Scientist: The target is toxin ParE1/3/4 from Methylobacteriaceae: MTIRTTRRANLDLIEIYMSGAVKFGNAHAEHYYAGLKTLLALLEERPQMARLRDEFVRPVRLYPYRAHVVAYIEQADGILIVRVLHGRQNWARHLT

The starting antibody Fv, numbered sequentially along each chain, is: VH: EVQLLQSGAELVRPGALVKLSCKASGFTSGVILIHWVKQRPEQGLEWFGWIALEYGVTIYDPKFQGKASITADTSSNTAYLQLSSLTSEDTAVYYCAGYQLSSSFKYYWGQGTSVTVSS VL: DVLMTQTPLSLPVSLGDQASISCRSSQSLLNSNGTNFLEWYLQKPGQSPKLLIYKASNRASGVPDRFSGSGSGTDFTLKISRVEAEDLGVYYCFQGSPLPFTFGGGTKLEIK

Structure prediction before any mutation:
């Protein structure tokens, strides 16, 4: 089972970590990011945990984590993280 | 030996709040997941929440958000279930069940905690 | 929510009989990796549920080989090849993939 990230998702994850570290300090950012990685492992074990949303340009599963939402799709051997966006963002614009 | 030890029975009044505990012991290193399951008298089982003890990652059935609050104390490997605004509908046995995140599903159940809401 | 429908609700048997319990889900439980997150539990009177089968067909540790699970997608079956007295109780199917996770309504296995 494998967790892959798109280039955009990887940049999202870096931004989440860096933004949290600048605003709240490294310890806070590390704790927040470790919890996010725990959630990704749960999604990878049970890929259909979040329902498939087909109201976007392409079908995607969305799952919330604190102030963010993880967008992912199932793959044969794991999951692909498409984006990790702040909950107040316009997701339709970003899920293209 | 892997165990989940739940707190003792509760007799409480309507409108009160109760906090139940589920202490995990004997697990190896890794992410310990605790499910919470409700069983009303003469009724079936109902899952309503899940917590990864490490970092307190929590997942709820939306129907139980507001009623149930699931938390954890990582230092003691203890999950907590807080039930608020109790009514007779909350009279039930509450189980915790746990396993380590892996492809091997070895589940361990606590003995259950009986909560009785009476006036 | 995924509806899990068990049949029958009550299954009277004689000791030594074969028993078969059906569980149908309102959605496919088949993941893209070929697994079904479908579990079977036995709850004896006054006891906690105990896991019998996970991922539709895998016996949990310590479960006798007279128990077997089969099925995929939406239709699942638990079979007991020779019912023993310790097998009596209520059987539940459970899906552990689409949230919220849901149990079936239960099947009571009891003596005729």
């Amino acid at each position: 089972m494998t967790i892959r990230t798109t280039r955009r998702a990887n940049l999202d994850l870096i931004e989440i970590y860096m933004s949290g570290a600048v605003k709240f300090g490294n310890a806070h950012a590390e704790h927040y990011y470790a919890g996010l990685k725990t959630l990704l492992a749960l999604l990878e074990e049970r890929p259909q945990m979040a329902r498939l949303r087909d109201e976007f340009v392409r079908p995607v599963r969305l799952y919330p984590y604190r102030a963010h939402v993880v967008a992912y799709i199932e793959q044969a051997d794991g999951i692909l993280i498409v984006r990790v966006l702040h909950g107040r963002q316009n997701w339709a614009r970003h899920l293209t | 030996e892997v165990q989940l030890l739940q707190s003792g029975a509760e007799l409480v009044r309507p409108g009160a709040l109760v906090k139940l505990s589920c202490k995990a012991s004997g697990f190896t290193s890794g992410v310990i997941l605790i499910h919470w399951v409700k069983q009303r008298p003469e009724q079936g089982l109902e899952w309503f929440g899940w917590i990864a003890l490490e970092y307190g990652v929590t997942i709820y059935d939306p129907k139980f958000q507001g009623k149930a609050s699931i938390t954890a104390d990582t230092s003691s490997n203890t999950a907590y279930l807080q039930l608020s605004s109790l009514t007779s509908e909350d009279t039930a046995v509450y189980y915790c069940a746990g396993y380590q995140l892996s492809s091997s599903f070895k589940y361990y159940w606590g003995q259950g905690t009986s909560v009785t809401v009476s006036s | 929510d995924v509806l899990m429908t068990q049949t029958p609700l009550s299954l009277p048997v004689s000791l030594g009989d074969q028993a078969s319990i059906s569980c149908r889900s309102s959605q496919s439980l088949l993941n893209s990796n070929g697994t079904n997150f479908l579990e079977w539990y036995l709850q004896k009177p006054g006891q906690s549920p105990k896991l019998l089968i996970y991922k539709a067909s895998n016996r949990a540790s310590g479960v006798p080989d007279r128990f077997s699970g089969s099925g995929s997608g939406t239709d699942f079956t638990l079979k007991i090849s020779r019912v023993e007295a310790e097998d009596l109780g209520v059987y539940y199917c459970f899906q552990g993939s689409p949230l919220p996770f849901t149990f079936g309504g239960g099947t009571k296995l009891e003596i005729k």

How does it sit?

Colleague: All structures and binding effects here are inferred by computation, not observed. VH lies along the target's helix, with its Tyr55 against His31, Ala34 and Gly35, and its Leu33, Trp50 and Leu101 against Leu42. VL follows the adjoining loop, hydrogen bonding to the target's Arg46, Gln48 and Met49, and reaches Glu74.

Scientist: What does VL Pro98Ile do?

Colleague: The calculation favors it, so it becomes the baseline. Both side chains in this CDR-L3 position only graze the target's Gln48 and Met49, leaving the gain unexplained by contacts. Removing proline may let the neighboring backbone settle against Met49.

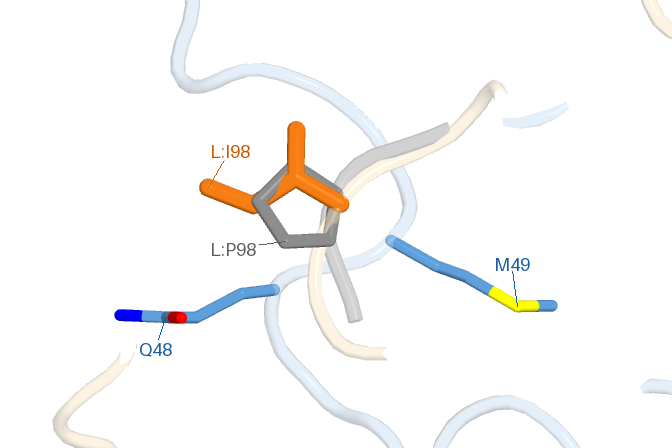
VL Pro98Ile beside target Gln48 and Met49, with the old side chain gray, the new orange and the target blue. Each close-up shows one of several predicted models, with close polar atoms joined by dashes; the text follows the consensus of the predictions, so the two can differ.

Scientist: And VH Tyr55Leu/VL Ile98His?

Colleague: That variant is strongly disfavored. Tyr55, in CDR-H2, lay against the target's His31, Ala34 and Gly35, while Ile98 hardly made contact. No reliable binding arrangement is predicted afterward, and either replacement could be responsible.

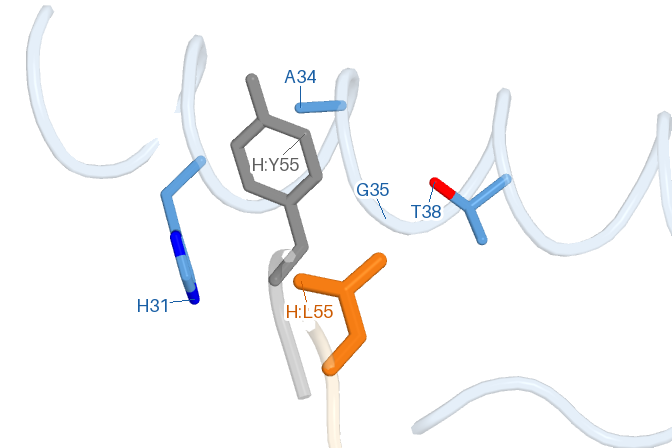
VH Tyr55Leu with target His31, Ala34, Gly35 and Thr38.

Scientist: What about VL Phe37Met/Leu99Ala?

Colleague: The calculation disfavors the pair. In CDR-L1, methionine keeps phenylalanine's contact with the target's Arg46 but loses Glu45. In CDR-L3, alanine still touches Met49 but gives up leucine's backbone hydrogen bond to it and the packing against Tyr63. Either loss might matter.

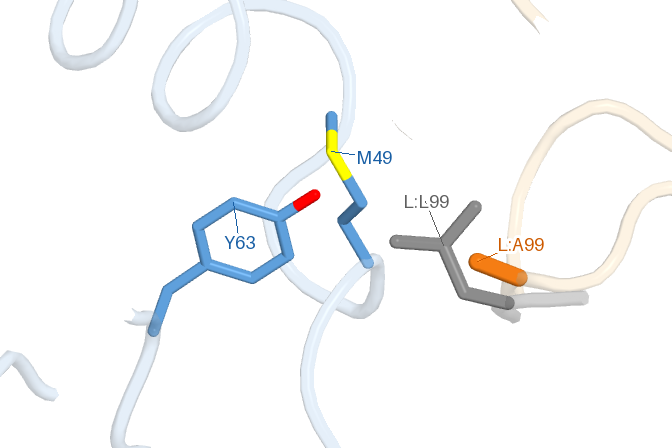
VL Leu99Ala with target Met49 and Tyr63.

Scientist: How does VH Ser102Tyr/VL Asn33Arg fare?

Colleague: It is favored, and both replacements join the baseline. Ser102, in CDR-H3, scarcely reached the target's Glu45; tyrosine packs there and hydrogen bonds to Ala41's backbone and Glu44. Asn33, in CDR-L1, touched only Met1; arginine adds Asp77, a salt bridge to Glu44, and hydrogen bonds to the Glu44 and Glu45 backbone. Both longer side chains plausibly suit this acidic patch, but their contributions aren't separated.

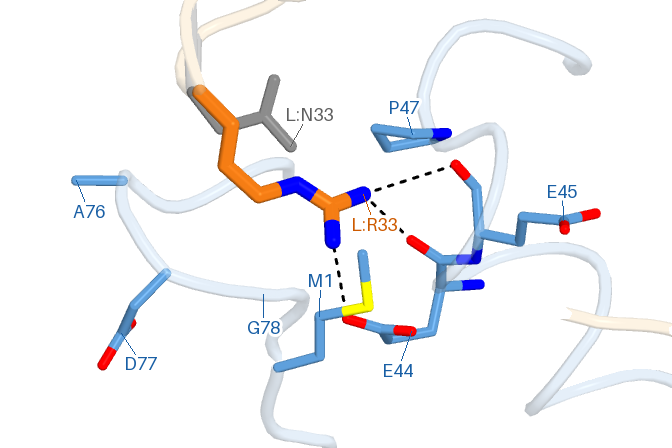
VL Asn33Arg with target Met1, Glu44, Glu45 and Asp77.

Scientist: What happens with VL Phe37Asn?

Colleague: It is disfavored. The ring rested against the target's Glu45 and Arg46, which asparagine hardly reaches. A broad face probably covers the stems of those long side chains better than a small amide.

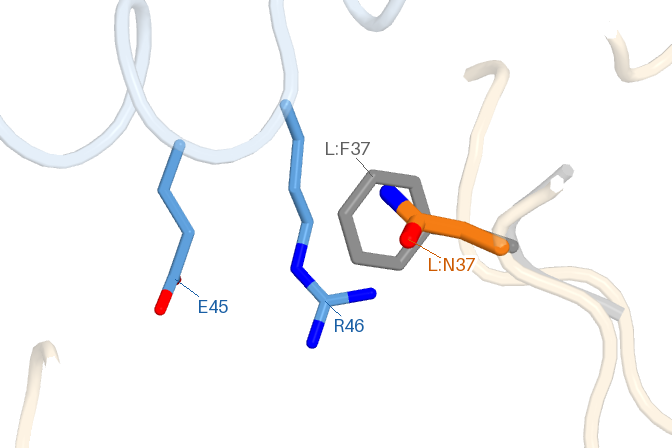
VL Phe37Asn with target Glu45 and Arg46.

Scientist: And VL Leu29Gly/Phe37Tyr?

Colleague: The calculation is indifferent, so the baseline stays. Tyrosine preserves the ring's packing and adds a hydrogen bond to the backbone of the target's Glu45. Position 29 only brushes Gln48 either way. This fits a preference for an aromatic at 37, though the replacements could offset each other.

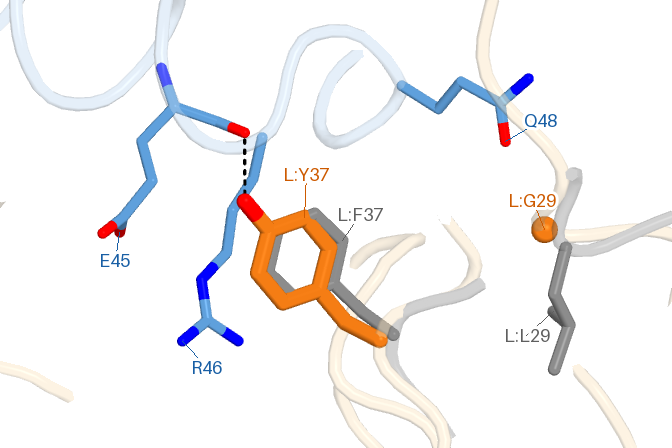
VL Leu29Gly/Phe37Tyr with target Glu45, Arg46 and Gln48.

Scientist: What of VH Tyr55Gln/VL Leu30Thr?

Colleague: This variant is disfavored. Glutamine touches the target's Thr38 instead of His31, Ala34 and Gly35, where small residues probably welcome a flat ring. Threonine, in CDR-L1, loses Leu30's backbone hydrogen bond to Gln48. Both changes may contribute.

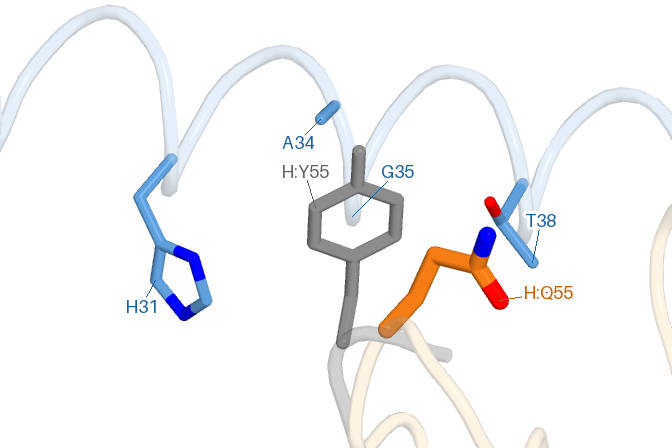
VH Tyr55Gln with target His31, Ala34, Gly35 and Thr38.

Scientist: Does VL Ser28Gln matter?

Colleague: It is neither favored nor disfavored. Both residues sit at the fringe of the interface, with next to no contact with the target's Gln48.

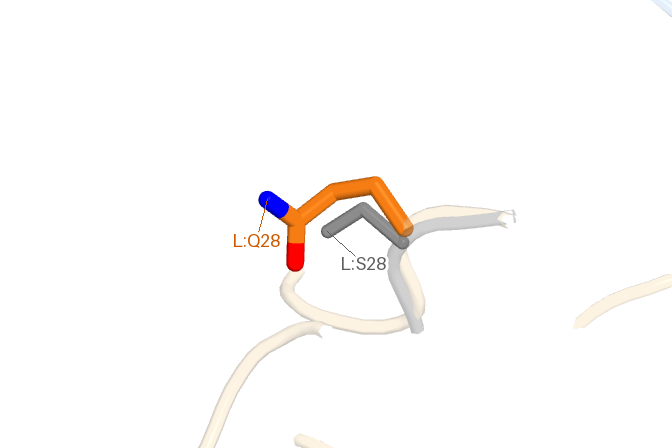
VL Ser28Gln, with no target residue near enough to draw.

Scientist: What about VL Arg33Tyr?

Colleague: It comes out level, and arginine stays. Tyrosine gives up the salt bridge to the target's Glu44 but keeps a hydrogen bond to its backbone, and packs against Met1, Glu44, Pro47, Asp77 and Gly78. Wider packing apparently can substitute for charge here.

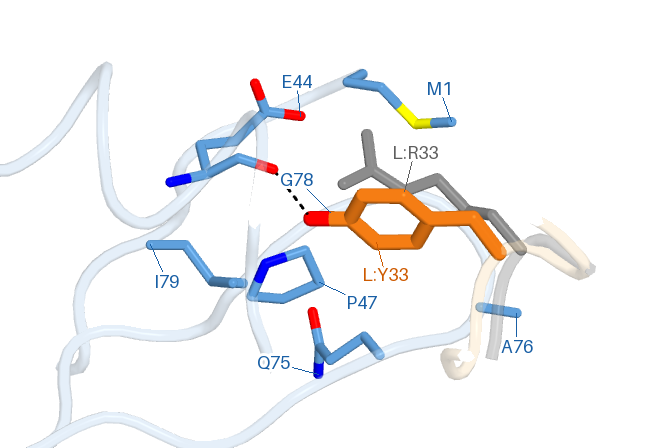
VL Arg33Tyr with target Met1, Glu44, Pro47 and Gly78.

Scientist: And VH Tyr99Ala?

Colleague: The calculation shows no clear preference, so tyrosine is retained. This CDR-H3 residue hydrogen bonded to the target's Glu45 and Arg46; alanine makes no lasting contact, while VH Trp50 picks up Leu42. Those bonds may barely repay the cost of displacing water.

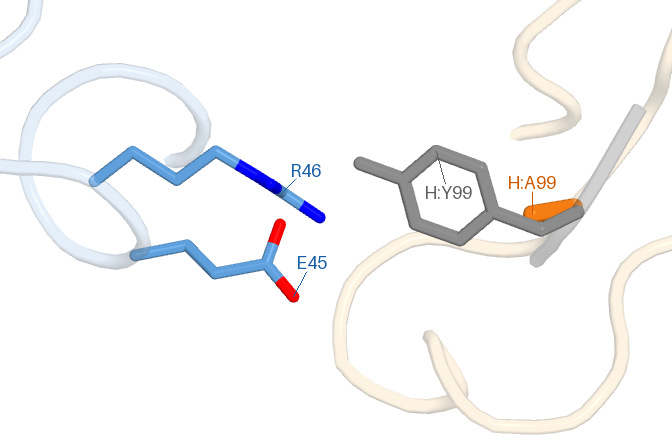
VH Tyr99Ala with target Glu45 and Arg46.

Scientist: How about VL Asn31Arg?

Colleague: It is heavily disfavored. Asparagine, in CDR-L1, nestled against the target's Pro47 and Gln48. Arginine keeps Pro47, loses Gln48 and bonds to the Glu44 and Glu45 backbone, while VL Arg33 loses its bond to Glu45. The long newcomer may compete with its neighbor.

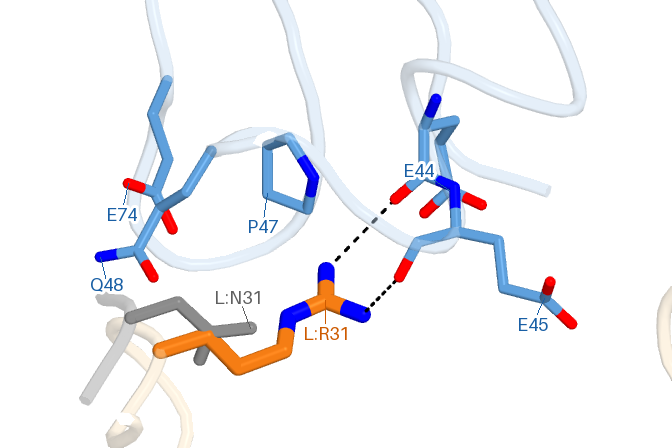
VL Asn31Arg with target Glu44, Glu45, Pro47 and Gln48.

Scientist: What does VL Ser28Thr/Gly96Asn give?

Colleague: A disfavored variant. Position 28 remains peripheral, and position 96, in CDR-L3, keeps its backbone hydrogen bond to the target's Arg46, but VL Phe37 loses Glu45. Crowding from a side chain in place of glycine is plausible, though that replacement isn't isolated.

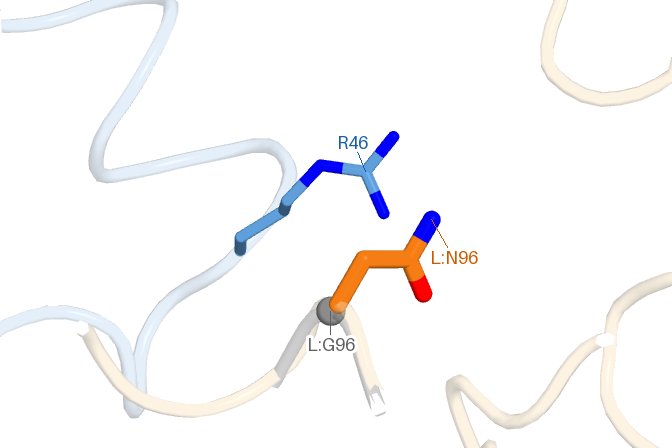
VL Gly96Asn with target Arg46.

Scientist: And VL Leu30Pro?

Colleague: The calculation rates it about equal, and it isn't adopted. Proline trades the backbone hydrogen bond to the target's Gln48 for packing, and VL Ser32 loses some contacts with Glu74 and Gln75. A stiffer loop might compensate.

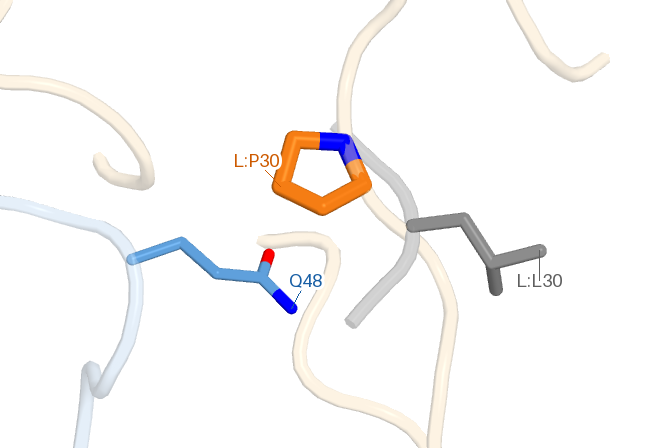
VL Leu30Pro with target Gln48.

Scientist: What about VH Trp50Asp/Ile59Thr?

Colleague: The calculation strongly disfavors it. Both CDR-H2 residues packed against the target's Met49, with Ile59 also against Tyr63. Aspartate has no persistent contact, and threonine only hydrogen bonds to Tyr63. Together they strip nonpolar cover from Met49, the likely cost.

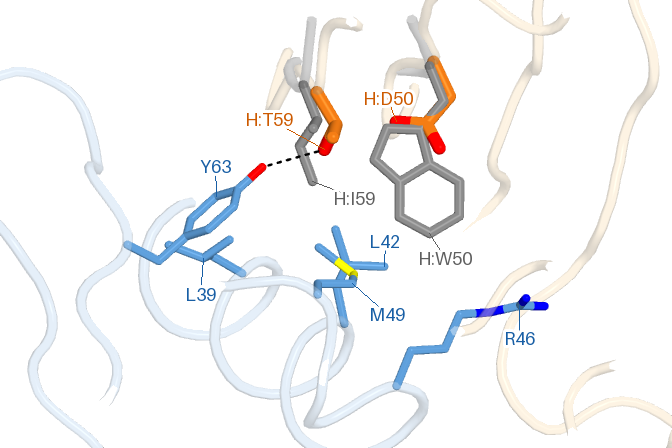
VH Trp50Asp/Ile59Thr with target Leu42, Arg46, Met49 and Tyr63.

Scientist: How does VL Asn31Phe do?

Colleague: It is disfavored by a wide margin. Phenylalanine keeps the target's Pro47 but loses Gln48, as arginine did. Since the two differ so much chemically, bulk looks like the shared problem.

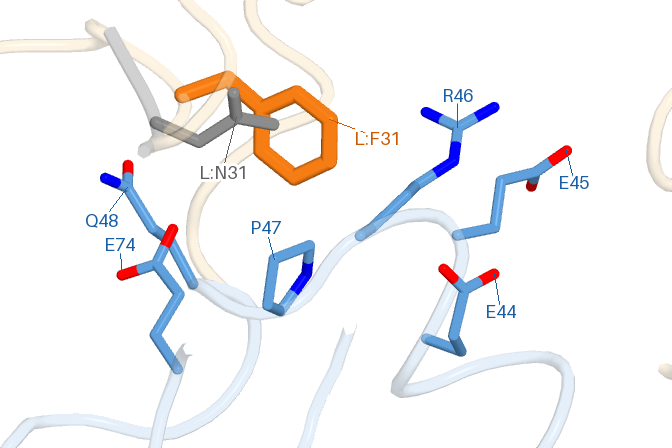
VL Asn31Phe with target Pro47, Gln48 and Glu74.

Scientist: And VL Phe101Leu?

Colleague: That is sharply disfavored. The CDR-L3 ring touched the target's Met49, whereas leucine holds no contact, and VH Leu33 loses Leu42. The ring may also support the junction between VH and VL, so shrinking it could shift both.

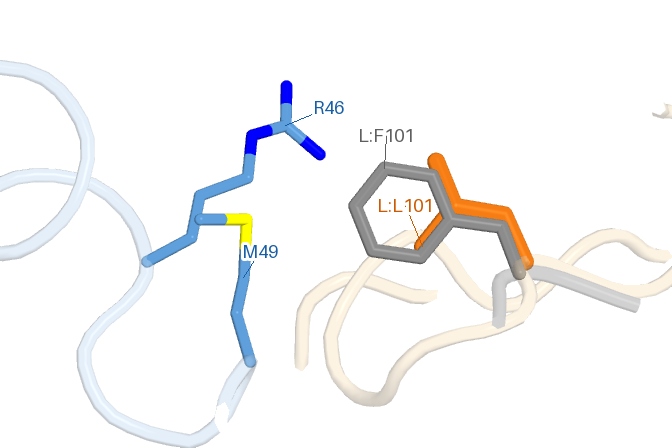
VL Phe101Leu with target Arg46 and Met49.

Scientist: What about VH Tyr107Thr/VL Asn31Asp?

Colleague: The calculation favors it, and both are carried forward. Threonine, in CDR-H3, drops tyrosine's hydrogen bond to the target's Arg46. Aspartate, similar in size to asparagine, keeps Pro47 and Gln48. VL Arg33 gains Pro47, while VH Leu101 loses Leu42 and VL Phe101 loses Met49. These contacts don't explain the gain; aspartate might steady nearby Arg33, but neither replacement can be credited alone.

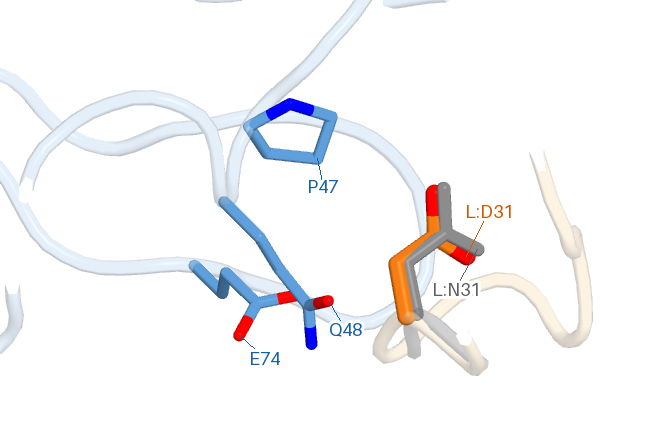
VL Asn31Asp with target Pro47, Gln48 and Glu74.

Scientist: Which design is best overall?

Colleague: That one, carrying VH Ser102Tyr/Tyr107Thr and VL Asn31Asp/Asn33Arg/Pro98Ile. The calculation favors it greatly over the start and predicts its interface with confidence. Its sequence is: VH: EVQLLQSGAELVRPGALVKLSCKASGFTSGVILIHWVKQRPEQGLEWFGWIALEYGVTIYDPKFQGKASITADTSSNTAYLQLSSLTSEDTAVYYCAGYQLYSSFKTYWGQGTSVTVSS VL: DVLMTQTPLSLPVSLGDQASISCRSSQSLLDSRGTNFLEWYLQKPGQSPKLLIYKASNRASGVPDRFSGSGSGTDFTLKISRVEAEDLGVYYCFQGSILPFTFGGGTKLEIK

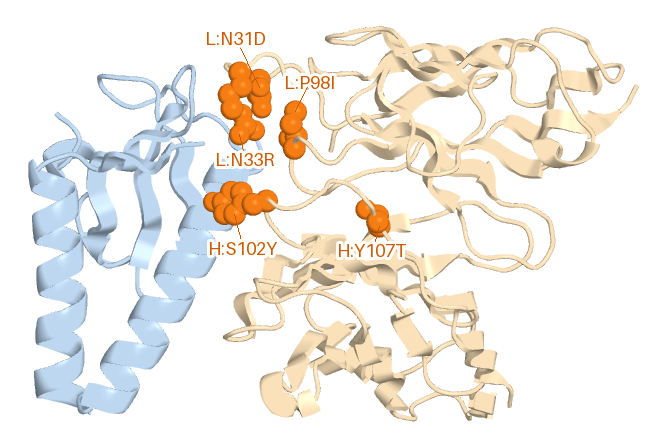
The final complex, with the target pale blue, the binder pale orange and the changed side chains as orange spheres.

Scientist: So what does this target want from a binder?

Colleague: The predictions favor nonpolar cover around its Met49 and Tyr63, supplied by VH Trp50 and Ile59 and VL Leu99, with phenylalanine kept at VL 101. They favor an aromatic at VL 37 against Glu45 and Arg46, and a compact asparagine or aspartate at VL 31 beside Pro47 and Gln48. Near Glu44, they favor long hydrogen-bonding side chains: tyrosine at VH 102 together with arginine or tyrosine at VL 33. On evidence from paired replacements, VH Tyr55 against the helix, VL Gly96 and isoleucine at VL 98 are worth keeping, while VL 28 and VH 99 appear tolerant.

They argue against bulk at VL 31, smaller side chains at VL 37 or 101, and polar replacements for the cover over Met49. An extra hydrogen bond is no guarantee of better predicted binding; fit and packing often seem to count for more.